User: How can an antibody grip a site made largely of loops, where charged arginine, lysine and aspartate side chains lie among small alanines and glycines? The target is a DUF1971 domain-containing protein from Qipengyuania mesophila.

Target: MNAARLETYRTIGPFDERTLPQGLLKEHRLKAGCWGRLDMIAGEVLLVWDDGNGAPVRLGEGDIAVIPPARPHHLEPQCAFSLSIAFQHQF

Starting antibody Fv: VH: QVQLVESGGGVVQPGRSLRLSCAASGFTFRNSDMHWVRQAPGKGLEWVAVMFPNDRVTDYVDSVKGRFTISRDNSKNTLYLQMNRLRAEDTAVYYCARDPDDDLEYLFSNYDYGLDVWGQGTTVTVSS VL: DIQMTQSPSSLSASVGDRVTITCRASQGIYKELGWYQQKPGKAPKRLIYAASNLQSGVPSRFSGSGSGTEFTLTISSVQPEDFVTYYCLQHYSLPFTFGGGTKVEIK

Here is the predicted structure of the unmutated complex.
Amino acid sequence: MNAARLETYRTIGPFDERTLPQGLLKEHRLKAGCWGRLDMIAGEVLLVWDDGNGAPVRLGEGDIAVIPPARPHHLEPQCAFSLSIAFQHQF
Amino acid sequence: QVQLVESGGGVVQPGRSLRLSCAASGFTFRNSDMHWVRQAPGKGLEWVAVMFPNDRVTDYVDSVKGRFTISRDNSKNTLYLQMNRLRAEDTAVYYCARDPDDDLEYLFSNYDYGLDVWGQGTTVTVSS
Amino acid sequence: DIQMTQSPSSLSASVGDRVTITCRASQGIYKELGWYQQKPGKAPKRLIYAASNLQSGVPSRFSGSGSGTEFTLTISSVQPEDFVTYYCLQHYSLPFTFGGGTKVEIK
Repeated sequence: MNAARLETYRTIGPFDERTLPQGLLKEHRLKAGCWGRLDMIAGEVLLVWDDGNGAPVRLGEGDIAVIPPARPHHLEPQCAFSLSIAFQHQF
Repeated sequence: QVQLVESGGGVVQPGRSLRLSCAASGFTFRNSDMHWVRQAPGKGLEWVAVMFPNDRVTDYVDSVKGRFTISRDNSKNTLYLQMNRLRAEDTAVYYCARDPDDDLEYLFSNYDYGLDVWGQGTTVTVSS
Repeated sequence: DIQMTQSPSSLSASVGDRVTITCRASQGIYKELGWYQQKPGKAPKRLIYAASNLQSGVPSRFSGSGSGTEFTLTISSVQPEDFVTYYCLQHYSLPFTFGGGTKVEIK
């Protein structure tokens, strides 16, 4: 159970390997005050931290990842997949 | 072109209230984080508050918490700052500023965050 | 809160000089730093975003570098219009905080 109280303000997707925004495959970050929630619907991706800290996170069907503000990261698809993304603020 | 225009400044006595406005144009206002920044005479810049796109999530510098309320009216493309129980140390030029929105054009396409567009400011003087 | 220590608070230079201004963050902020120029009586104008990217319309004599805790703004050959005040801003976490400013004065 997470300790943060996050409220979704925007949802995008679902995406597959053909529709996923290309910027997600390259190092990027969320702005201050914005969390990302990645919901894996099918398949598998790696969430890779580009700050040199922490191991890649393997995400398969039904897995959820929460990405904090400002932390550089990218996704590496491992197979055909489907996922959706929510943008959240802490309240 | 992106433009921000502040208004509502003036001279008031300590303990009084003022409401500042910031009229926005040239971008999708409802999708942007909007900020207030102030600058006391002869001093540096101080961040004051942010209003996130969802109209409910805000944050403030500690010195104004409980006294200032940031709000927005997306139908009028206008940001507000309600300033209550004003003190002499609130005397400053107040700027509104935009943190670029997260629409598809900016979504994961570059690192252009931070306060990119500022208004010209409105002056608040709190004196007895 | 993140403290931004900007140095120097002022400096003197002649037209054509190379000018260097530094900001130090009290903790790592990745590249979440902007550089701003402020002319007297005017609003700040952003010169550099993401520590090193030149804002569109800003002269190429301005450049930024750094990441983590140490950041530098450089003016390679200072021009008459550059003798104004500069600020850094961290936007890694709220509250956003500015450096104390650097006034660049003509020698």

Expert: It has to compensate the charges it covers while fitting closely around the small residues. Every structure and binding change here comes from computation, not measurement. Numbering is sequential along each chain; antibody residues are labelled heavy or light, and all others are the target's.

User: Heavy Tyr106 and light Leu94 make no steady contact, while light Phe96 rests on Ala32. Is heavy tyrosine 106 to glutamine, with light leucine 94 to phenylalanine and light phenylalanine 96 to tyrosine, an upgrade?

Expert: Yes, a predicted upgrade, and it becomes the working design. Both new rings meet Ala32, while heavy Gln106 stays unengaged. Covering that small residue may help, though no replacement is isolated.

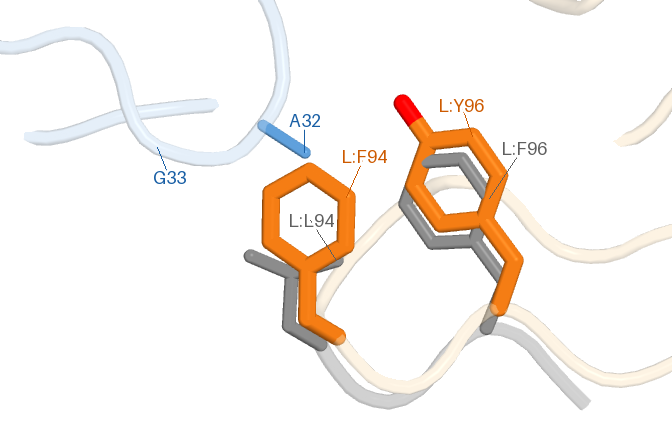
Light leucine 94 to phenylalanine and phenylalanine 96 to tyrosine, with old side chains gray, new ones orange, and target Ala32 and Gly33 blue. Only one of the repeated predictions is pictured each time, with dashes for its possible hydrogen bonds; the discussion ignores those that don't recur across predictions.

User: Light Tyr96 now touches Ala32. Should light tyrosine 96 to valine bind worse than the working design?

Expert: Yes, it is predicted to bind worse, so tyrosine stays. Valine loses the contact, probably because it is too short.

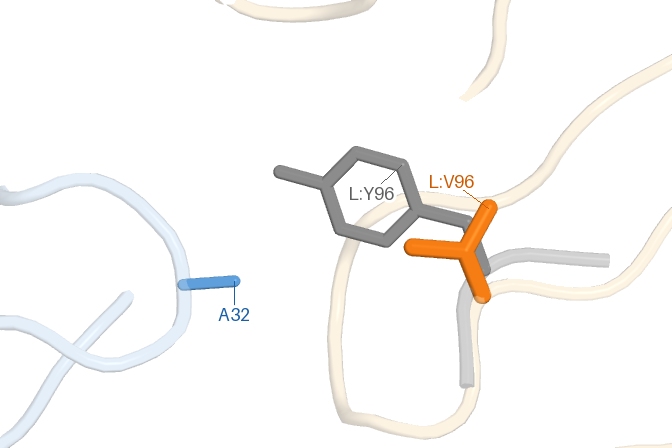
Light tyrosine 96 to valine, beside target Ala32.

User: Heavy Arg56 forms a salt bridge with Glu7, and light Ala50 grazes Arg29. Would you expect heavy arginine 56 to tyrosine plus light alanine 50 to tyrosine to loosen the hold?

Expert: No, the modelled hold tightens, and both are kept. Heavy Tyr56 has no steady partner, but light Tyr50 lies against Arg29, and heavy Asp55 gains contacts with Tyr9 and His89. Aromatic rings suit arginine's flat, charged group, which may contribute.

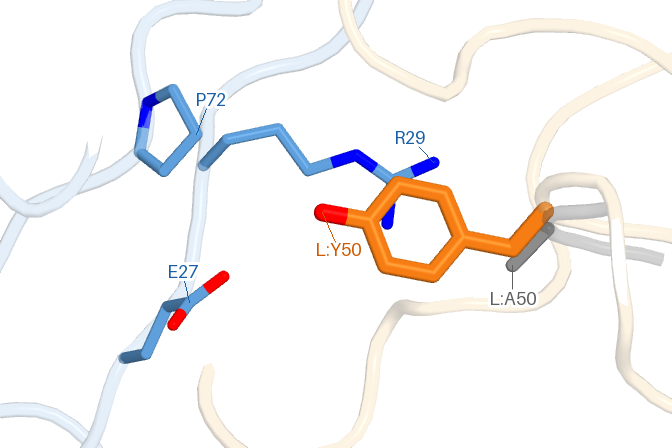
Light alanine 50 to tyrosine, with target Glu27, Arg29 and Pro72.

User: Light Tyr30 lies against Asp51, Ala70, Arg71 and Pro72, hydrogen-bonding to Asp51. Does the light tyrosine 30 to phenylalanine variant hold on more tightly?

Expert: Seemingly not; its predicted grip loosens. Phenylalanine keeps the packing but loses the hydrogen bond, suggesting that the hydroxyl matters.

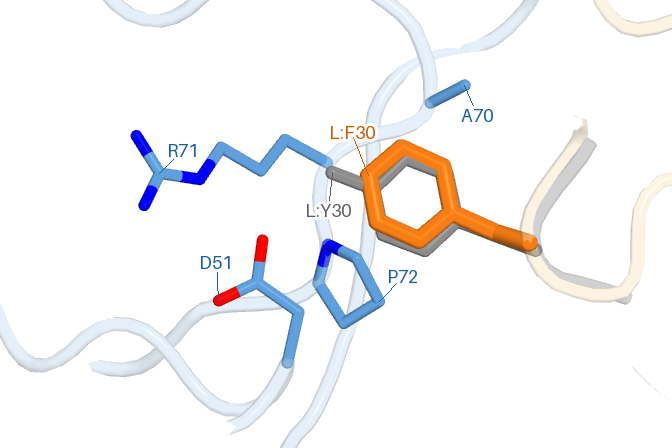
Light tyrosine 30 to phenylalanine, with target Asp51, Ala70, Arg71 and Pro72.

User: Light Tyr30 therefore still covers that patch, and light Tyr50 covers Arg29. Rate light tyrosine 30 to serine plus light tyrosine 50 to alanine as positive, negative or null for affinity.

Expert: Strongly negative, by prediction. Light Ser30 only brushes Pro72, and light Ala50 has no steady contact. Losing two packing surfaces probably explains it, and both tyrosines stay.

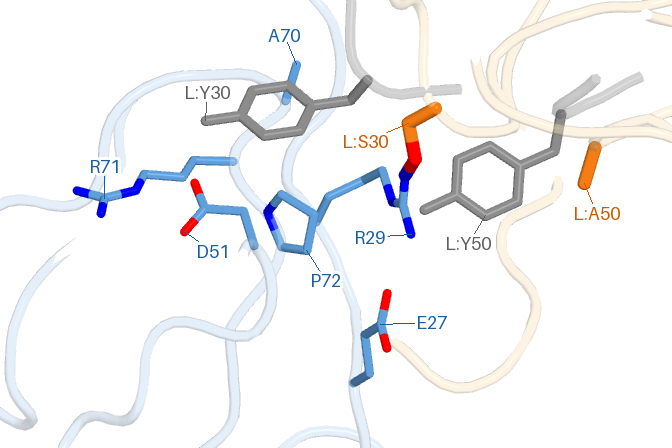
Light tyrosine 30 to serine and tyrosine 50 to alanine, with target Arg29, Asp51 and Pro72.

User: Light Glu32 touches Ala70 and pairs with Arg29, near the patch under light Tyr30. Can light tyrosine 30 to aspartate plus light glutamate 32 to aspartate out-bind the working design?

Expert: No, it is predicted to fall far short. The salt bridge survives, but the pose shifts and light Asp30 only skims Ala70 and Pro72. Lost ring packing and a negative charge near Asp51 may both hurt.

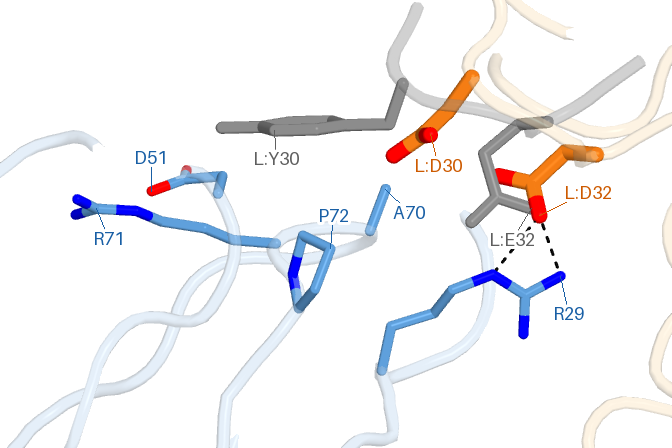
Light tyrosine 30 to aspartate and glutamate 32 to aspartate, with target Arg29, Asp51 and Ala70.

User: Heavy Phe52 touches His89, and light Ser93 grazes Ala32. Is heavy phenylalanine 52 to tryptophan with light serine 93 to tryptophan an upgrade?

Expert: No, more of a predicted sidegrade, so the working design stands. Heavy Trp52 spans Tyr9, Lys31, Gly33, Cys34 and His89, and light Trp93 reaches Trp35 and Pro69. Losses elsewhere, including heavy Asp55's hydrogen bond, might offset that packing.

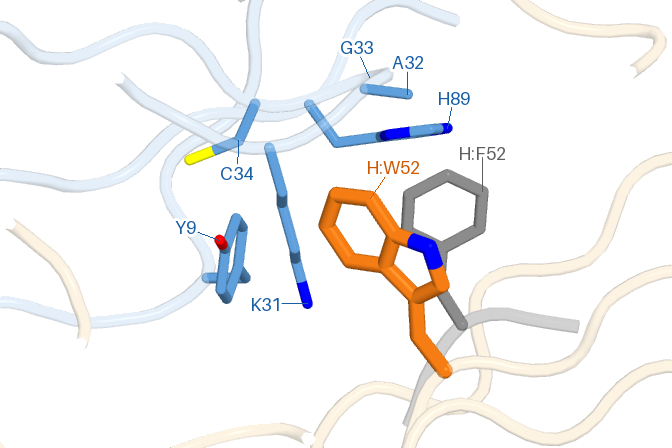
Heavy phenylalanine 52 to tryptophan, with target Tyr9, Lys31, Cys34 and His89.

User: Heavy Asp55 contacts Tyr9, His89 and Phe91, while heavy Asn110 brushes Arg29. Should heavy aspartate 55 to valine with heavy asparagine 110 to tyrosine bind worse?

Expert: Yes, worse in the prediction, so neither is kept. Heavy Tyr110 meets His28 and makes a backbone hydrogen bond to Arg29, but heavy Val55 disengages. The loss may outweigh the gain, though either replacement could be responsible.

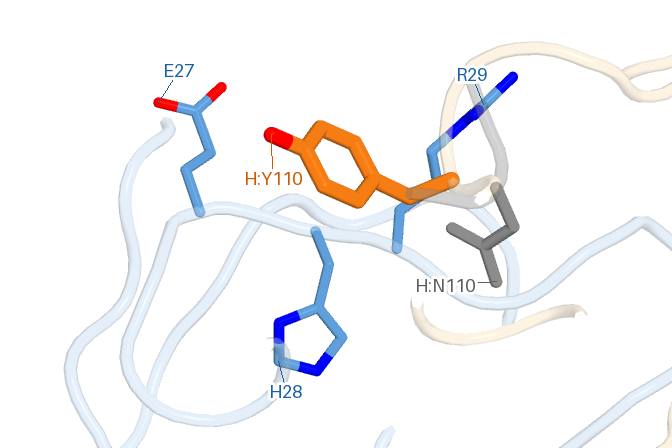
Heavy asparagine 110 to tyrosine, with target Glu27, His28 and Arg29.

User: Heavy Tyr111 hydrogen-bonds to Glu27's backbone. Would you expect heavy tyrosine 111 to serine to loosen the hold?

Expert: No, the computed hold is about unchanged, and tyrosine stays. Serine makes a backbone hydrogen bond to Arg29, which needs no ring. Heavy Asp55 also loses its bond to His89, so that bond seems dispensable.

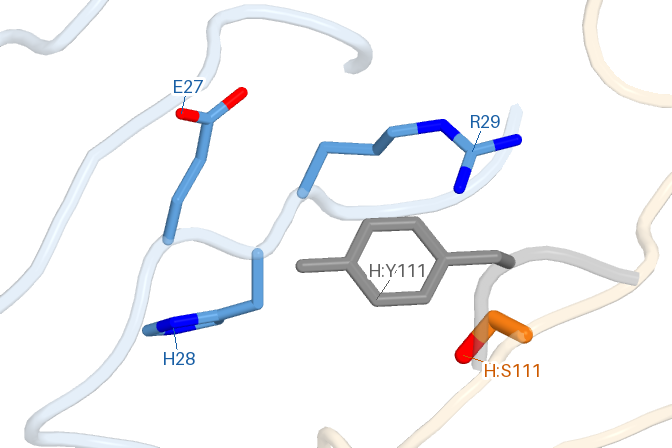
Heavy tyrosine 111 to serine, with target Glu27, His28 and Arg29.

User: Those three heavy positions still contact Tyr9, His89, Phe91, Arg29 and Glu27. Can a variant with heavy aspartate 55 to lysine, asparagine 110 to serine and tyrosine 111 to aspartate out-bind the working design?

Expert: No, its predicted binding falls short. Heavy Ser110 and Asp111 make backbone hydrogen bonds to Arg29, but heavy Lys55 finds no partner. Both variants replacing heavy Asp55 also replace heavy Asn110, so the cause remains unresolved.

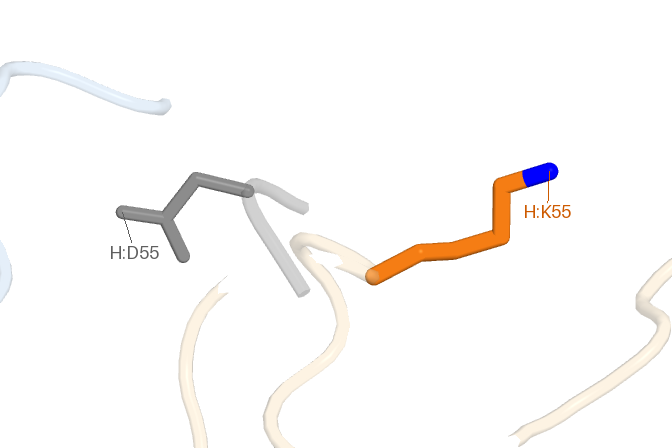
Heavy aspartate 55 to lysine, with the old binder laid onto the new pose and no target residue near enough to draw.

User: Heavy Leu104 touches Ile12, heavy Phe52 touches His89, and light Ser93 grazes Ala32. Does combining heavy leucine 104 to glutamate, heavy phenylalanine 52 to tryptophan and light serine 93 to tryptophan give a tighter hold?

Expert: Seemingly yes, as modelled, and all three enter the working design. The tryptophans make the same broad contacts as before. Since that pair alone ties, heavy Glu104 appears to tip the balance. It only skims Arg10, so longer-range charge attraction is one possible reason.

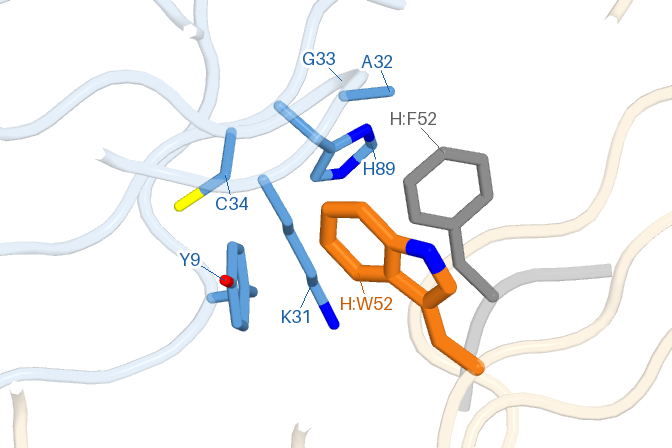
Heavy phenylalanine 52 to tryptophan, with target Tyr9, Lys31, Gly33 and His89.

User: Heavy Phe108 nestles against Gly23, Leu24, His28, Leu30 and Phe87. Rate heavy phenylalanine 108 to threonine as positive, negative or null.

Expert: Most likely null for predicted affinity, and phenylalanine stays. Threonine merely brushes His28, but heavy Leu107 picks up Pro21 and Leu24, perhaps compensating.

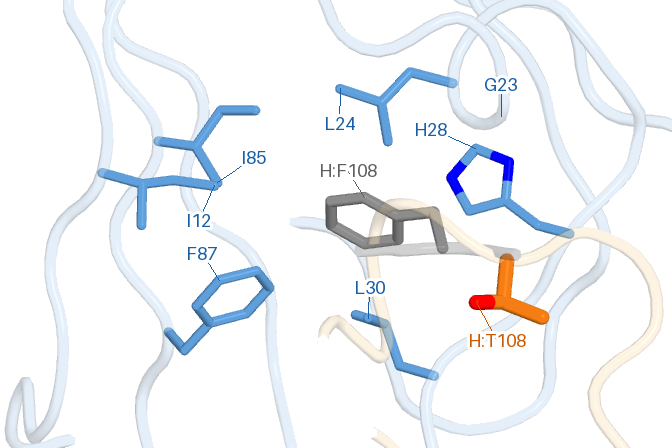
Heavy phenylalanine 108 to threonine, with target Leu24, His28 and Phe87.

User: Both new tryptophans retain their broad contacts, and light His91 grazes Arg29 and Ala32. Is heavy tryptophan 52 to isoleucine, with light histidine 91 to tryptophan and light tryptophan 93 to glycine, an upgrade?

Expert: No, a large predicted downgrade. Heavy Ile52 disengages, light Gly93 only skims Ala32, and light Trp91 adds no contact. Removing two broad rings is the likely cost.

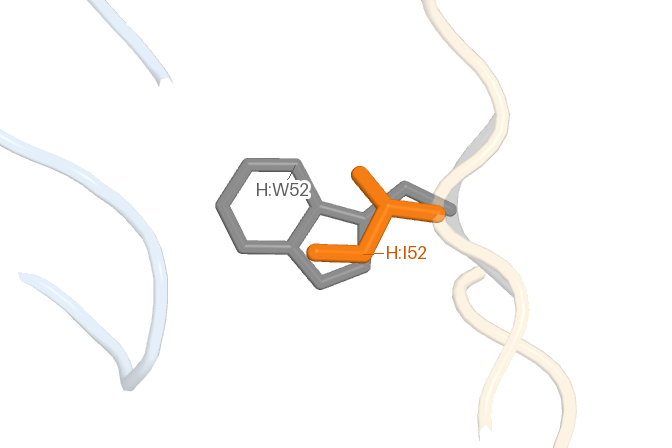
Heavy tryptophan 52 to isoleucine, with the old binder laid onto the new pose and no target residue near enough to draw.

User: Heavy Asn54 has no steady partner, and light His91 remains marginal. Should heavy asparagine 54 to aspartate with light histidine 91 to tyrosine bind worse?

Expert: No, expected binding is about the same, and neither is adopted. Their contacts do not change, which probably explains the tie.

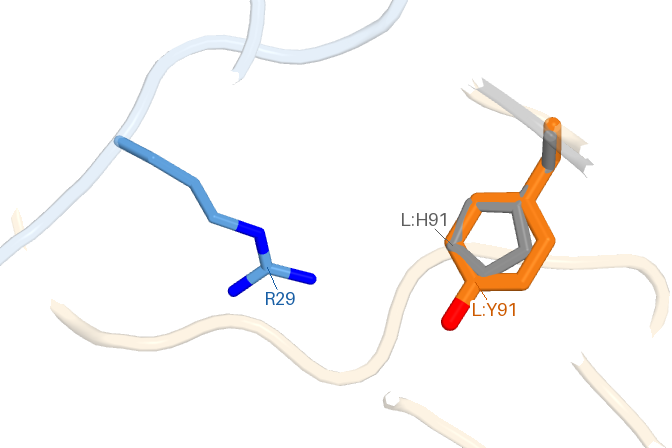
Light histidine 91 to tyrosine, beside target Arg29.

User: Heavy Val57 rests on His89. Would you expect heavy valine 57 to tyrosine to loosen the hold?

Expert: No, it tightens the predicted hold and joins the working design. Tyrosine still meets His89, while heavy Tyr56 gains a backbone hydrogen bond there and light Trp93 reaches Met1. A ring may fit the histidine better and settle the neighbouring backbone.

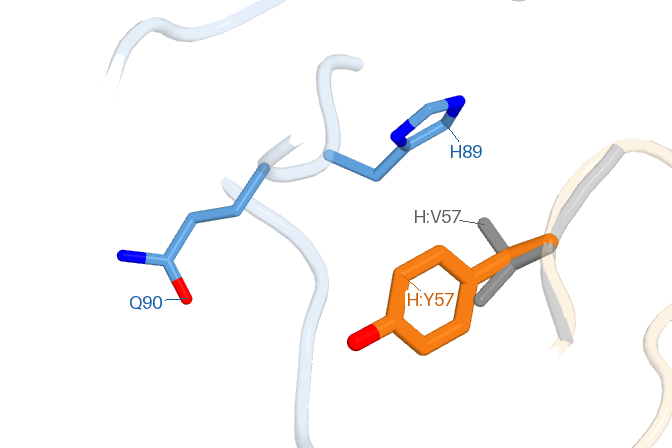
Heavy valine 57 to tyrosine, with target His89 and Gln90.

User: Heavy Tyr56 contacts Tyr9 and His89, light Tyr30 covers the Asp51 patch, and light Phe94 covers Ala32 and Gly33. Does a variant with heavy tyrosine 56 to arginine, light tyrosine 30 to phenylalanine and light phenylalanine 94 to glutamate hold more tightly?

Expert: Seemingly not; its computed grip loosens greatly. No reliable pose emerges, so contacts cannot explain it. Light Phe30 is unfavorable alone in an earlier variant, but its share here is unknown.

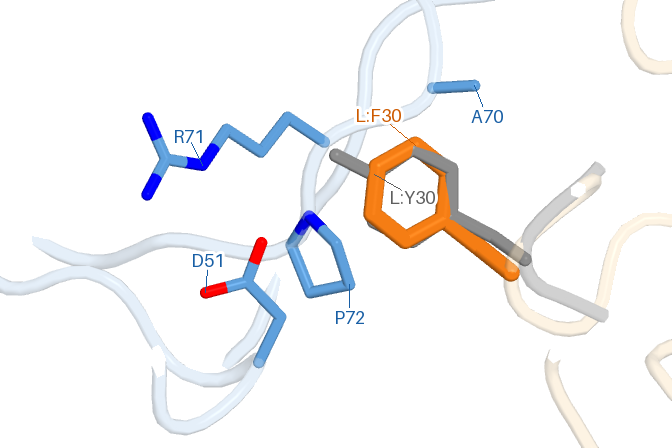
Light tyrosine 30 to phenylalanine, with target Asp51, Ala70, Arg71 and Pro72.

User: Heavy Trp52 covers the patch around Gly33, heavy Asp102 now lacks steady contact, and heavy Tyr113 lines Arg29, Leu30 and Lys31, hydrogen-bonding to Arg29's backbone. Rate heavy tryptophan 52 to isoleucine, aspartate 102 to asparagine and tyrosine 113 to isoleucine together for affinity.

Expert: Strongly negative, as predicted binding goes, so none is kept. Heavy Ile52 touches only Gly33, and heavy Ile113 loses Leu30 and the hydrogen bond. Heavy Asn102 bonds to Arg10 and Lys31, apparently too little to replace two rings.

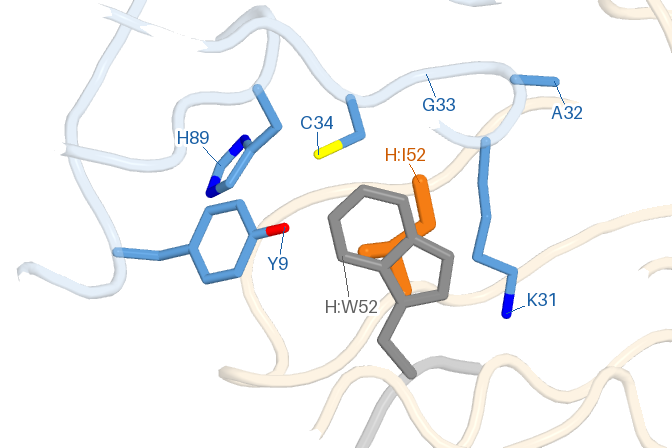
Heavy tryptophan 52 to isoleucine, with target Tyr9, Lys31, Gly33 and His89.

User: Light Glu32 touches Ala70 and forms a salt bridge with Arg29. Can light glutamate 32 to leucine out-bind the working design?

Expert: No, it falls far short in the prediction. Leucine touches both residues but cannot pair with the charge, and heavy Tyr111 and Tyr113 also lose contacts with Arg29. The glutamate probably holds that arginine in place for its other partners.

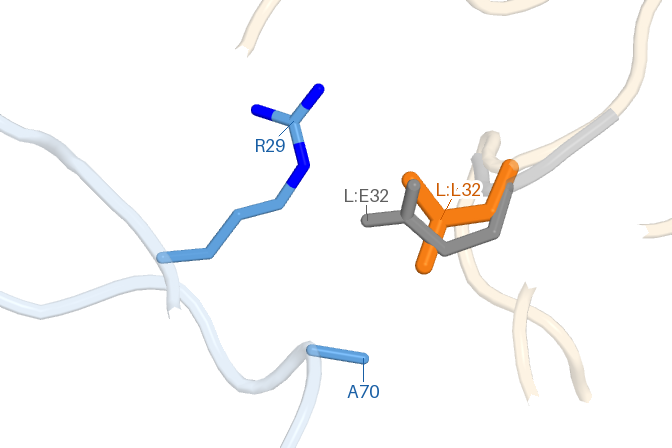
Light glutamate 32 to leucine, with target Arg29 and Ala70.

User: Which design is best overall, and what does this target want?

Expert: The working design that gained heavy Tyr57 is predicted to bind far better than the start, with a confidently modelled interface.

Its sequence: VH: QVQLVESGGGVVQPGRSLRLSCAASGFTFRNSDMHWVRQAPGKGLEWVAVMWPNDYYTDYVDSVKGRFTISRDNSKNTLYLQMNRLRAEDTAVYYCARDPDDDEEQLFSNYDYGLDVWGQGTTVTVSS VL: DIQMTQSPSSLSASVGDRVTITCRASQGIYKELGWYQQKPGKAPKRLIYYASNLQSGVPSRFSGSGSGTEFTLTISSVQPEDFVTYYCLQHYWFPYTFGGGTKVEIK

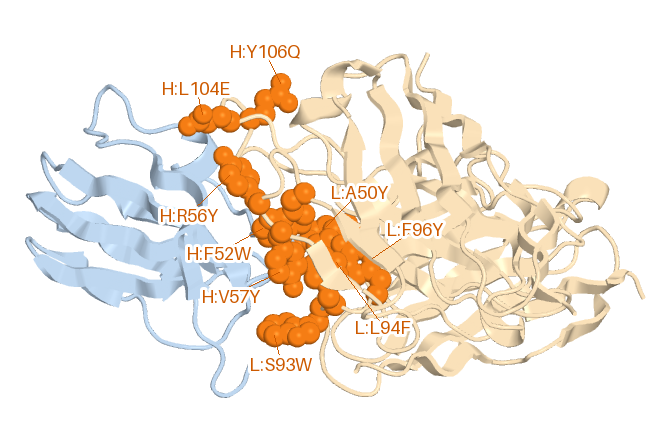
The whole final complex, with the target pale blue, the binder pale orange, and side chains that differ from the start as orange spheres.

The predictions favor paired charges surrounded by aromatic rings. Single replacements support glutamate at light 32 against Arg29, and tyrosines at light 30 over the Asp51 patch, light 96 on Ala32 and heavy 57 on His89. Light Tyr30's hydroxyl seems useful, although its hydrogen bond is absent from the final model.

Combined replacements favor tryptophans at heavy 52 and light 93 together with glutamate at heavy 104, and less directly support light Tyr50, light Phe94, heavy Tyr56 and heavy Tyr113. Heavy Asp33 pairs with Lys31 but is never varied, while heavy 108 and 111 each tolerate a small polar residue.

The predictions disfavor removing the charge at light 32, shrinking the rings around Arg29, Ala32, Gly33 and Pro72, and replacing heavy Asp55 and Asn110 together. Extra contact alone does not guarantee better predicted binding.